The target was a YCII-related domain-containing protein.

Target sequence: MFLVILRYQKSMEEVEKYLDDHVVFLEKYYSLNKFICSGRQNPRTGGIILSCGKDKEEINSIIKEDPFYKKDIAKYEIIEFIPTKYKDGFEEFI

Starting minibinder (90 residues): GARAKFEKLLRGVRIAIKEYPGSEERDALVSLAKLIQDIIDAGDMPERYAQFQARRYAELFRRILRKVVEKEGVTPEAEEAARLAEEVLQ

The two are predicted to dock like this:
Amino acid sequence: MFLVILRYQKSMEEVEKYLDDHVVFLEKYYSLNKFICSGRQNPRTGGIILSCGKDKEEINSIIKEDPFYKKDIAKYEIIEFIPTKYKDGFEEFI
Amino acid sequence: GARAKFEKLLRGVRIAIKEYPGSEERDALVSLAKLIQDIIDAGDMPERYAQFQARRYAELFRRILRKVVEKEGVTPEAEEAARLAEEVLQ
């Protein structure tokens, strides 16, 4: 399971300019069952995506389709973790 | 069902793309239309999940269309596209 951390590299004006393109990208990968949830950080220095993608290679391929990646709006950190404890119902994502 | 909702929404998105060819939101609209078309062509999304996704896409389209209309002005075609999205949300 993957935690993808986005760190904004440009002004919030540039981020907002491409936000709708980014949301459409997110919706694609929600529909393909690759993303579990996502949101903005607080404070809003970036975003976080929780992904149940197959492996790091797949996650990297997905990231390259993100408009925020294509426009160099964010840098991405990918953290793989093994969910060993979770609330009932979460197992559908493992 | 959800297929009819996707077809209706796709019609609305395509109206907006044609009506506002120079908009900053055009790439987002084109990408959304492609996503919806791909879901329709695949035809394998479970109905309950498809109903949920159709509503999410309709809300997203309505938000994008509002931005376009605020910048470019409203037209009868934009009002038709908005009605199509609203029908999906009901």

Every binding outcome here came from assessing predicted structures, so structures and outcomes alike were computed rather than measured.

Trial 1 tested Ile64→Val in helix 3 of the binder. The starting design, which served as the reference, could not be placed reliably on the target, so none of its residues had contacts that could be assigned. Predicted binding was reduced. Valine keeps the branching of isoleucine with one carbon fewer, but the variant's placement was also uncertain, leaving the loss unexplained.

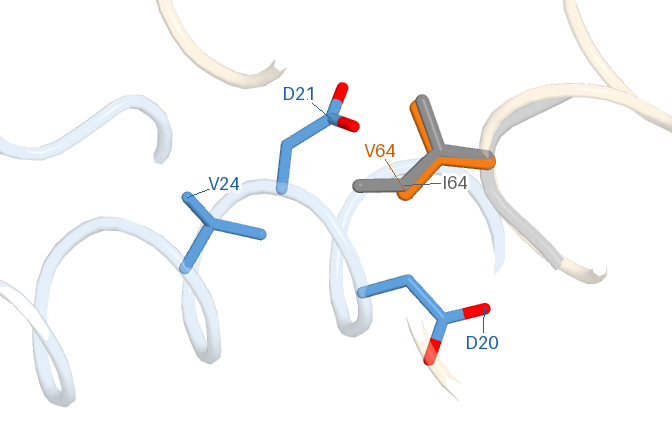
Ile64→Val near target Asp20, Asp21 and Val24, with the old binder laid onto the new pose, the old side chain in gray, the new one in orange and target residues in blue. Each close-up shows one of several predicted models, with close polar atoms joined by dashes; the discussion ignores those that don't recur across predictions.

Trial 2 reversed a charge on binder helix 3 with Arg56→Glu. Computed binding went down, and no dependable binding mode emerged. The added negative charge may have been unwelcome, although there were no trustworthy contacts to confirm that.

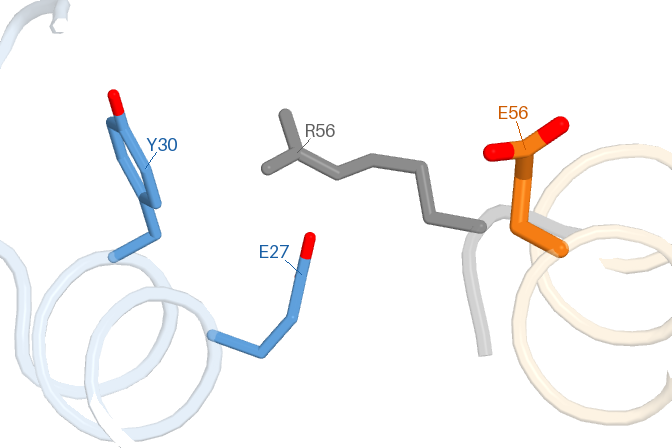
Arg56→Glu, shown with target Glu27 and Tyr30.

In trial 3, Ala28→Tyr put a large aromatic ring in place of a methyl group on binder helix 2. The variant came out behind in the prediction. Its position on the target remained unresolved, so crowding by the ring was only a possibility.

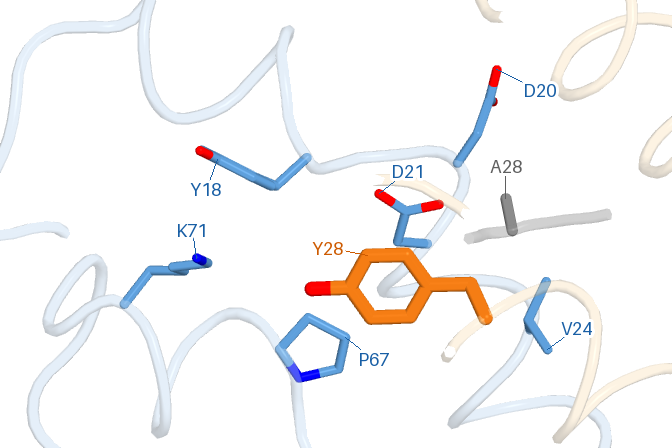
Ala28→Tyr with target Tyr18, Asp20, Asp21, Val24, Pro67 and Lys71.

Trial 4 returned to the arginine on binder helix 3 with Arg56→His. This gave a predicted loss, again without a clear binding mode. Histidine and glutamate both give up arginine's reach and dependable positive charge, so one of those properties may have mattered here.

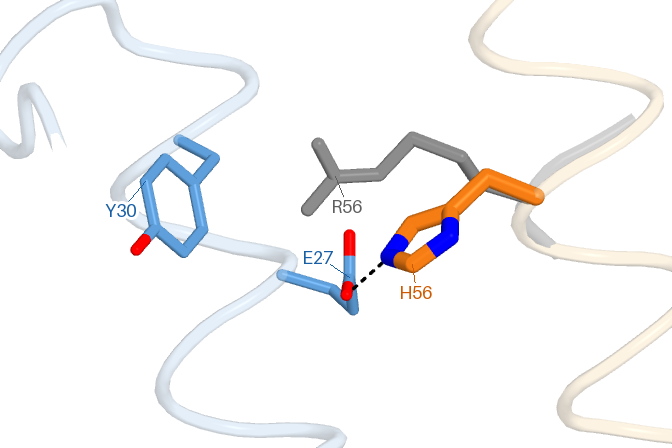
Arg56→His beside target Glu27 and Tyr30.

Trial 5, Leu35→His, exchanged a hydrophobic side chain on binder helix 2 for a polar ring. It was computed to be unfavorable. Losing nonpolar surface can weaken packing, but the modelled complex was too uncertain to show whether that happened.

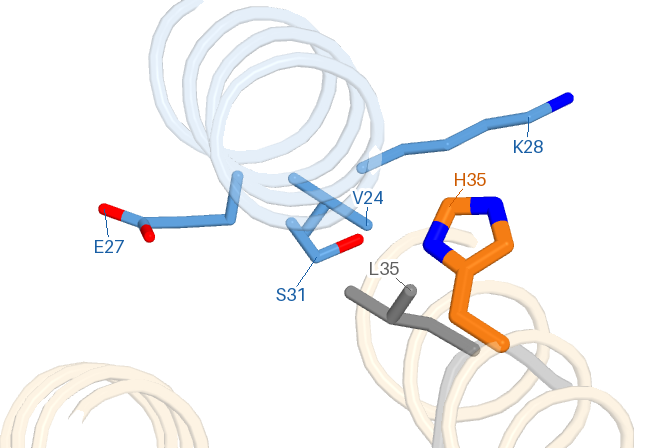
Leu35→His with target Val24, Glu27, Lys28 and Ser31.

Trial 6 enlarged a side chain on binder helix 3 with Ile64→Tyr. Computed binding fell, and the placement stayed ambiguous. Since the smaller valine had also lost ground, this position seemed to prefer the size and shape of isoleucine.

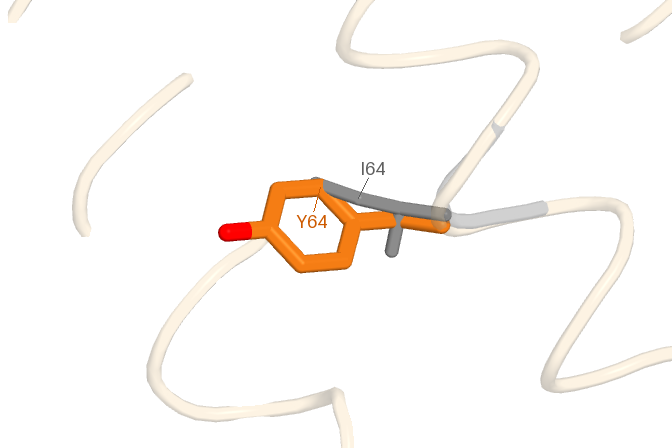
Ile64→Tyr with the old binder laid onto the new pose and no target residue near enough to be drawn.

In trial 7, Ser31→Lys replaced a small polar residue on binder helix 2 with a long, positively charged one. Predicted binding was reduced. Neither version docked convincingly, so the structures offered no explanation.

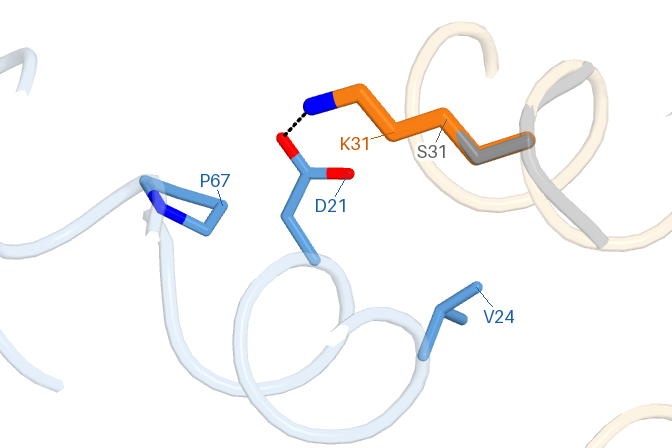
Binder Ser31→Lys, shown with target Asp21, Val24 and Pro67.

Trial 8 removed a positive charge from binder helix 3 through Arg63→Val. It came out behind the reference, still the starting design, in the prediction. The lost charge or valine's poor fit to helices could have been responsible, but no reliable complex was available to distinguish them.

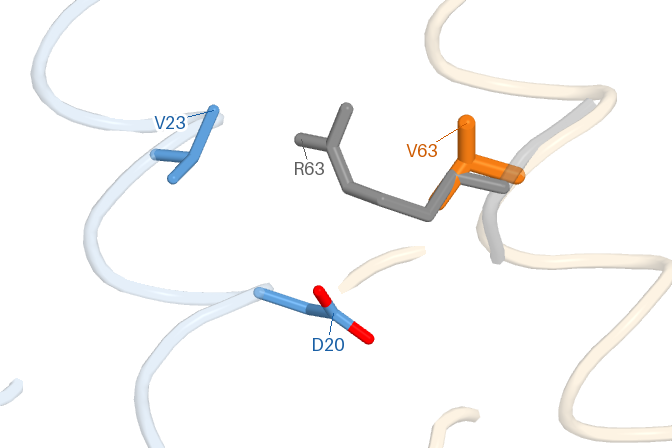
Arg63→Val with target Asp20 and Val23.

Trial 9 made Asp27→Ser on binder helix 2, where the aspartate had no assignable partner. The result was a large predicted gain, and the variant became the reference. The binder now adopted a well-defined position, with its Ser27 hydrogen bonding to target Asp21. The original aspartate had probably repelled that carboxylate, whereas a small, neutral hydroxyl could donate a hydrogen bond to it. One mutation could thus have both removed a penalty and added an attraction.

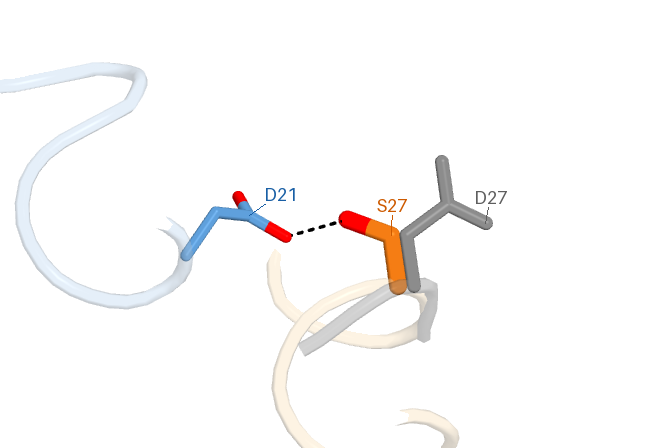
Binder Asp27→Ser beside target Asp21.

Trial 10 built on that reference with Tyr57→Asp in binder helix 3, where the tyrosine had rested against target Glu27. Computed binding went down sharply. The aspartate placed its negative charge close to that same glutamate, likely trading useful packing for repulsion. Binder Met45 and Gln53 gained contact with target Ser31, and Gln53 also hydrogen bonded to target Glu27, but these additions did not make up the difference.

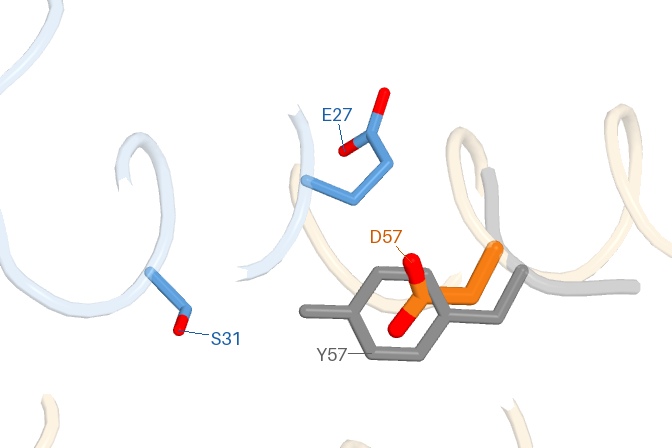
Tyr57→Asp with target Glu27 and Ser31.

In trial 11, Leu60→Ala trimmed a residue on binder helix 3 that had packed against target Val23. Predicted binding was greatly reduced. Alanine kept no consistent contact with the target, suggesting that it was too short to maintain an important hydrophobic interaction. The loss came even though binder Tyr49 and Gln53 now leaned on target Ser31 and Tyr49 formed a hydrogen bond with target Asn33.

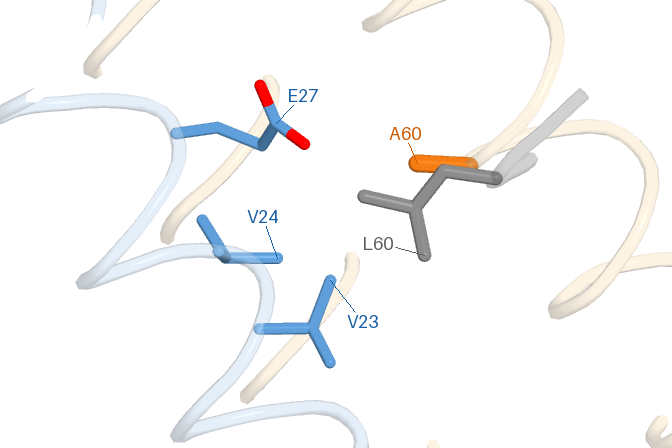
Leu60→Ala with target Val23, Val24 and Glu27.

Trial 12 introduced Tyr49→Glu on binder helix 3, replacing a tyrosine that had hydrogen bonded to the backbone of target Tyr30. Predicted binding improved, and Glu49 joined Ser27 in the reference. The glutamate only grazed Asn33 in a target loop, so the contacts did not explain the gain. Glutamate is often favorable near the beginning of a helix, which may have contributed. The tyrosine's hydrogen bond was evidently dispensable in the model.

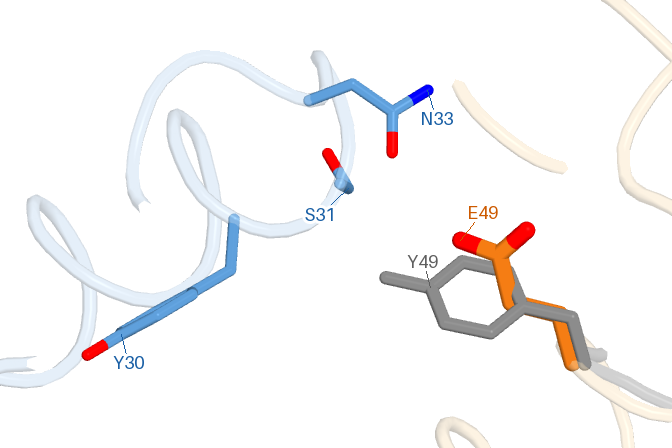
Tyr49→Glu near target Tyr30, Ser31 and Asn33.

Trial 13 tested Leu60→Trp, putting the largest aromatic side chain where the binder's leucine had met target Val23. This was computed to be strongly unfavorable. The binder no longer had a dependable position on the target, plausibly because the indole was too bulky to let the two surfaces close together.

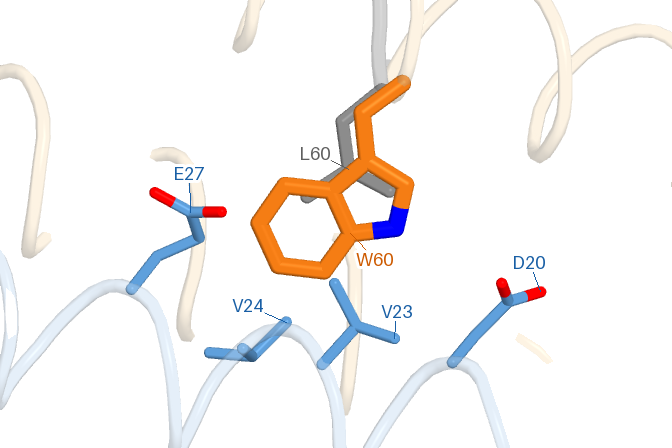
Leu60→Trp with target Asp20, Val23, Val24 and Glu27.

In trial 14, Ser31→Thr added a methyl group to the serine on binder helix 2 that had sat against target Val24. Computed binding went down. Threonine touched both Val24 and Lys28 of the target, and the binder shifted. Binder Glu24 gained a salt bridge to target Lys71, binder Ala28 met target Val24, and binder Tyr57 hydrogen bonded to target Glu27.

In exchange, target Asp21 lost its hydrogen bonds from binder Ser27 and the backbone of binder Ala28, and that alanine also lost contact with target Asp20. The extra bulk appeared to have nudged helix 2 away from interactions worth more than the ones it acquired.

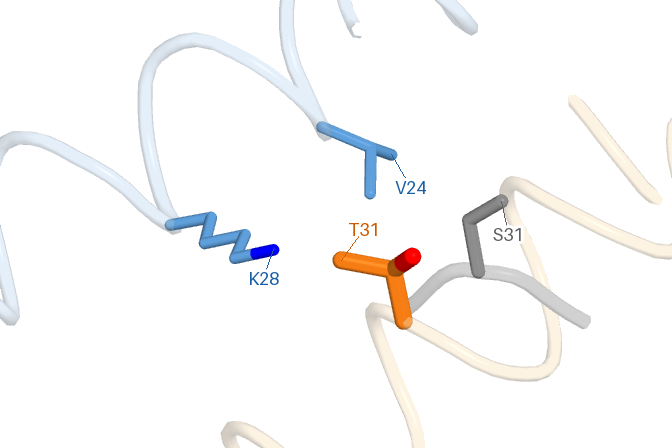
Binder Ser31→Thr with target Val24 and Lys28.

Trial 15 tried Leu60→Phe at the binder position facing target Val23. It produced a predicted loss, though a less severe one than alanine or tryptophan had. The ring spread across target Asp20, Val23 and Val24, while binder Leu32 lost its contact with Val24. Phenylalanine may have gained its footprint at that neighbor's expense. Taken together, the three replacements suggested a space best filled by a medium-sized aliphatic side chain.

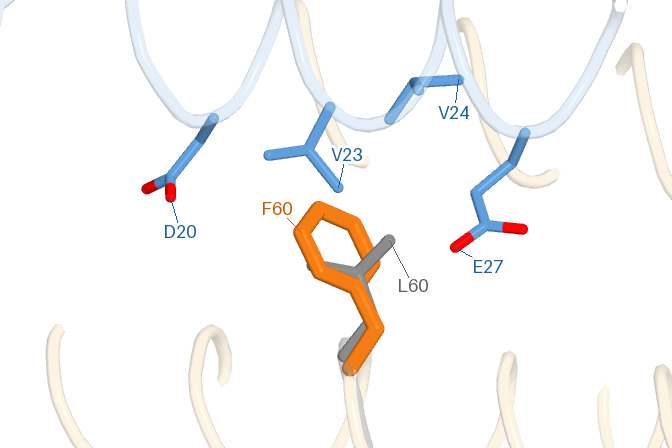
Leu60→Phe with target Asp20, Val23, Val24 and Glu27.

Trial 16 repeated Ser31→Lys, now in a reference carrying Ser27 and Glu49, where the binder's Ser31 lay against target Val24. The variant came out behind in the prediction. Lysine kept the Val24 contact and added a salt bridge to target Asp21, so the contacts alone did not account for the result. Confining a long, flexible, charged side chain may have cost more than the salt bridge returned. Along with the threonine result, this pointed to a preference for a small residue.

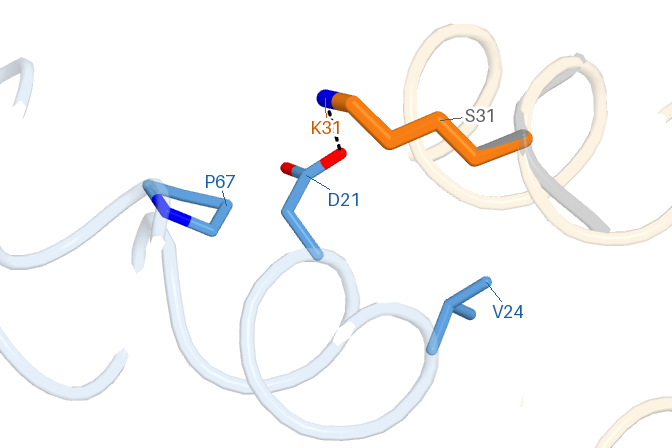
Binder Ser31→Lys beside target Asp21, Val24 and Pro67.

Trial 17 made Gln53→His on binder helix 3, where glutamine had only brushed target Glu27. Computed binding went up by a large margin, and the mutation was kept. Histidine packed against target Tyr30 and Ser31, and binder Glu49, one helical turn away, gained a hydrogen bond to target Asn33. The flat, compact ring probably fitted this end of the target helix better than the flexible amide had, and it may have helped position Glu49 as well.

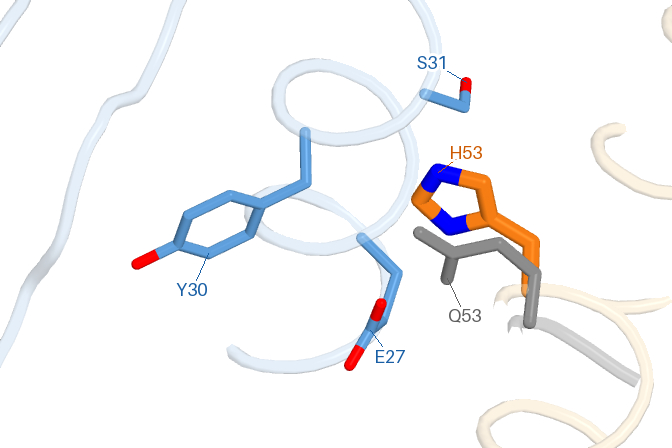
Gln53→His with target Glu27, Tyr30 and Ser31.

The best design overall carried Asp27→Ser + Tyr49→Glu + Gln53→His. It came out far ahead of the start in the prediction, and its interface was modelled with confidence.

Final sequence: GARAKFEKLLRGVRIAIKEYPGSEERSALVSLAKLIQDIIDAGDMPEREAQFHARRYAELFRRILRKVVEKEGVTPEAEEAARLAEEVLQ

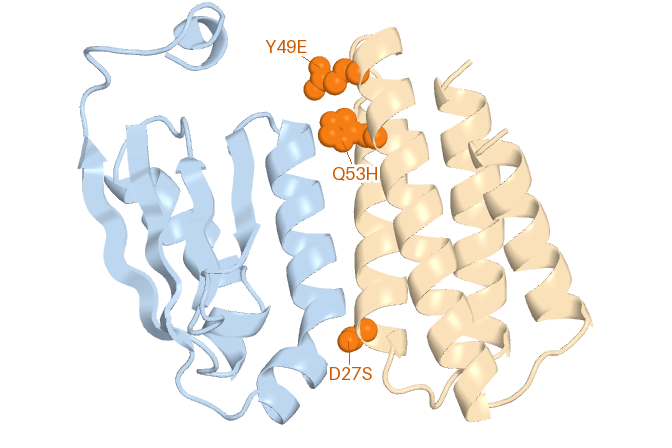
The whole final complex, with the target in pale blue, the binder in pale orange and the side chains that differ from the start as orange spheres.

The predictions favored a binder that laid helices 2 and 3 along the target's helical stretch from Asp20 to Ser31, covering its nonpolar center while accommodating the acidic residues around it. In that center, binder Leu60 met target Val23, and binder Ser31 and Leu32 met target Val24. Leucine was preferred at binder position 60 over both smaller and aromatic replacements, and serine at position 31 over larger ones. Nearby, binder Leu35 packed against target Glu27 and Lys28 and binder Tyr57 against Glu27, and each did better in the prediction than the more polar residue tried in its place.

Around the target's acids, the predictions favored hydrogen bond donors and well-placed positive charges. Target Asp21 accepted hydrogen bonds from binder Ser27 and the backbone of the small binder Ala28. Target Asp20 was flanked by binder Ala28 and Ile64 and formed a salt bridge with binder Lys67, while target Glu27 paired with binder Arg56. At the far end, the preferred design set the ring of binder His53 against target Tyr30 and Ser31, with binder Met45 also on Ser31 and the polar binder Glu49 reaching target Asn33. Binder Leu32, Met45 and Lys67 were never varied, so their importance rested on modelled contacts alone.

The predictions disfavored acidic side chains facing target Asp21 or Glu27, extra bulk at binder positions 28 and 31, and the tested departures in either direction from the size of binder Leu60 and Ile64. Several variants gained contacts and still lost predicted binding, so a snug fit with compatible charges appeared to matter more than touching as much of the target as possible.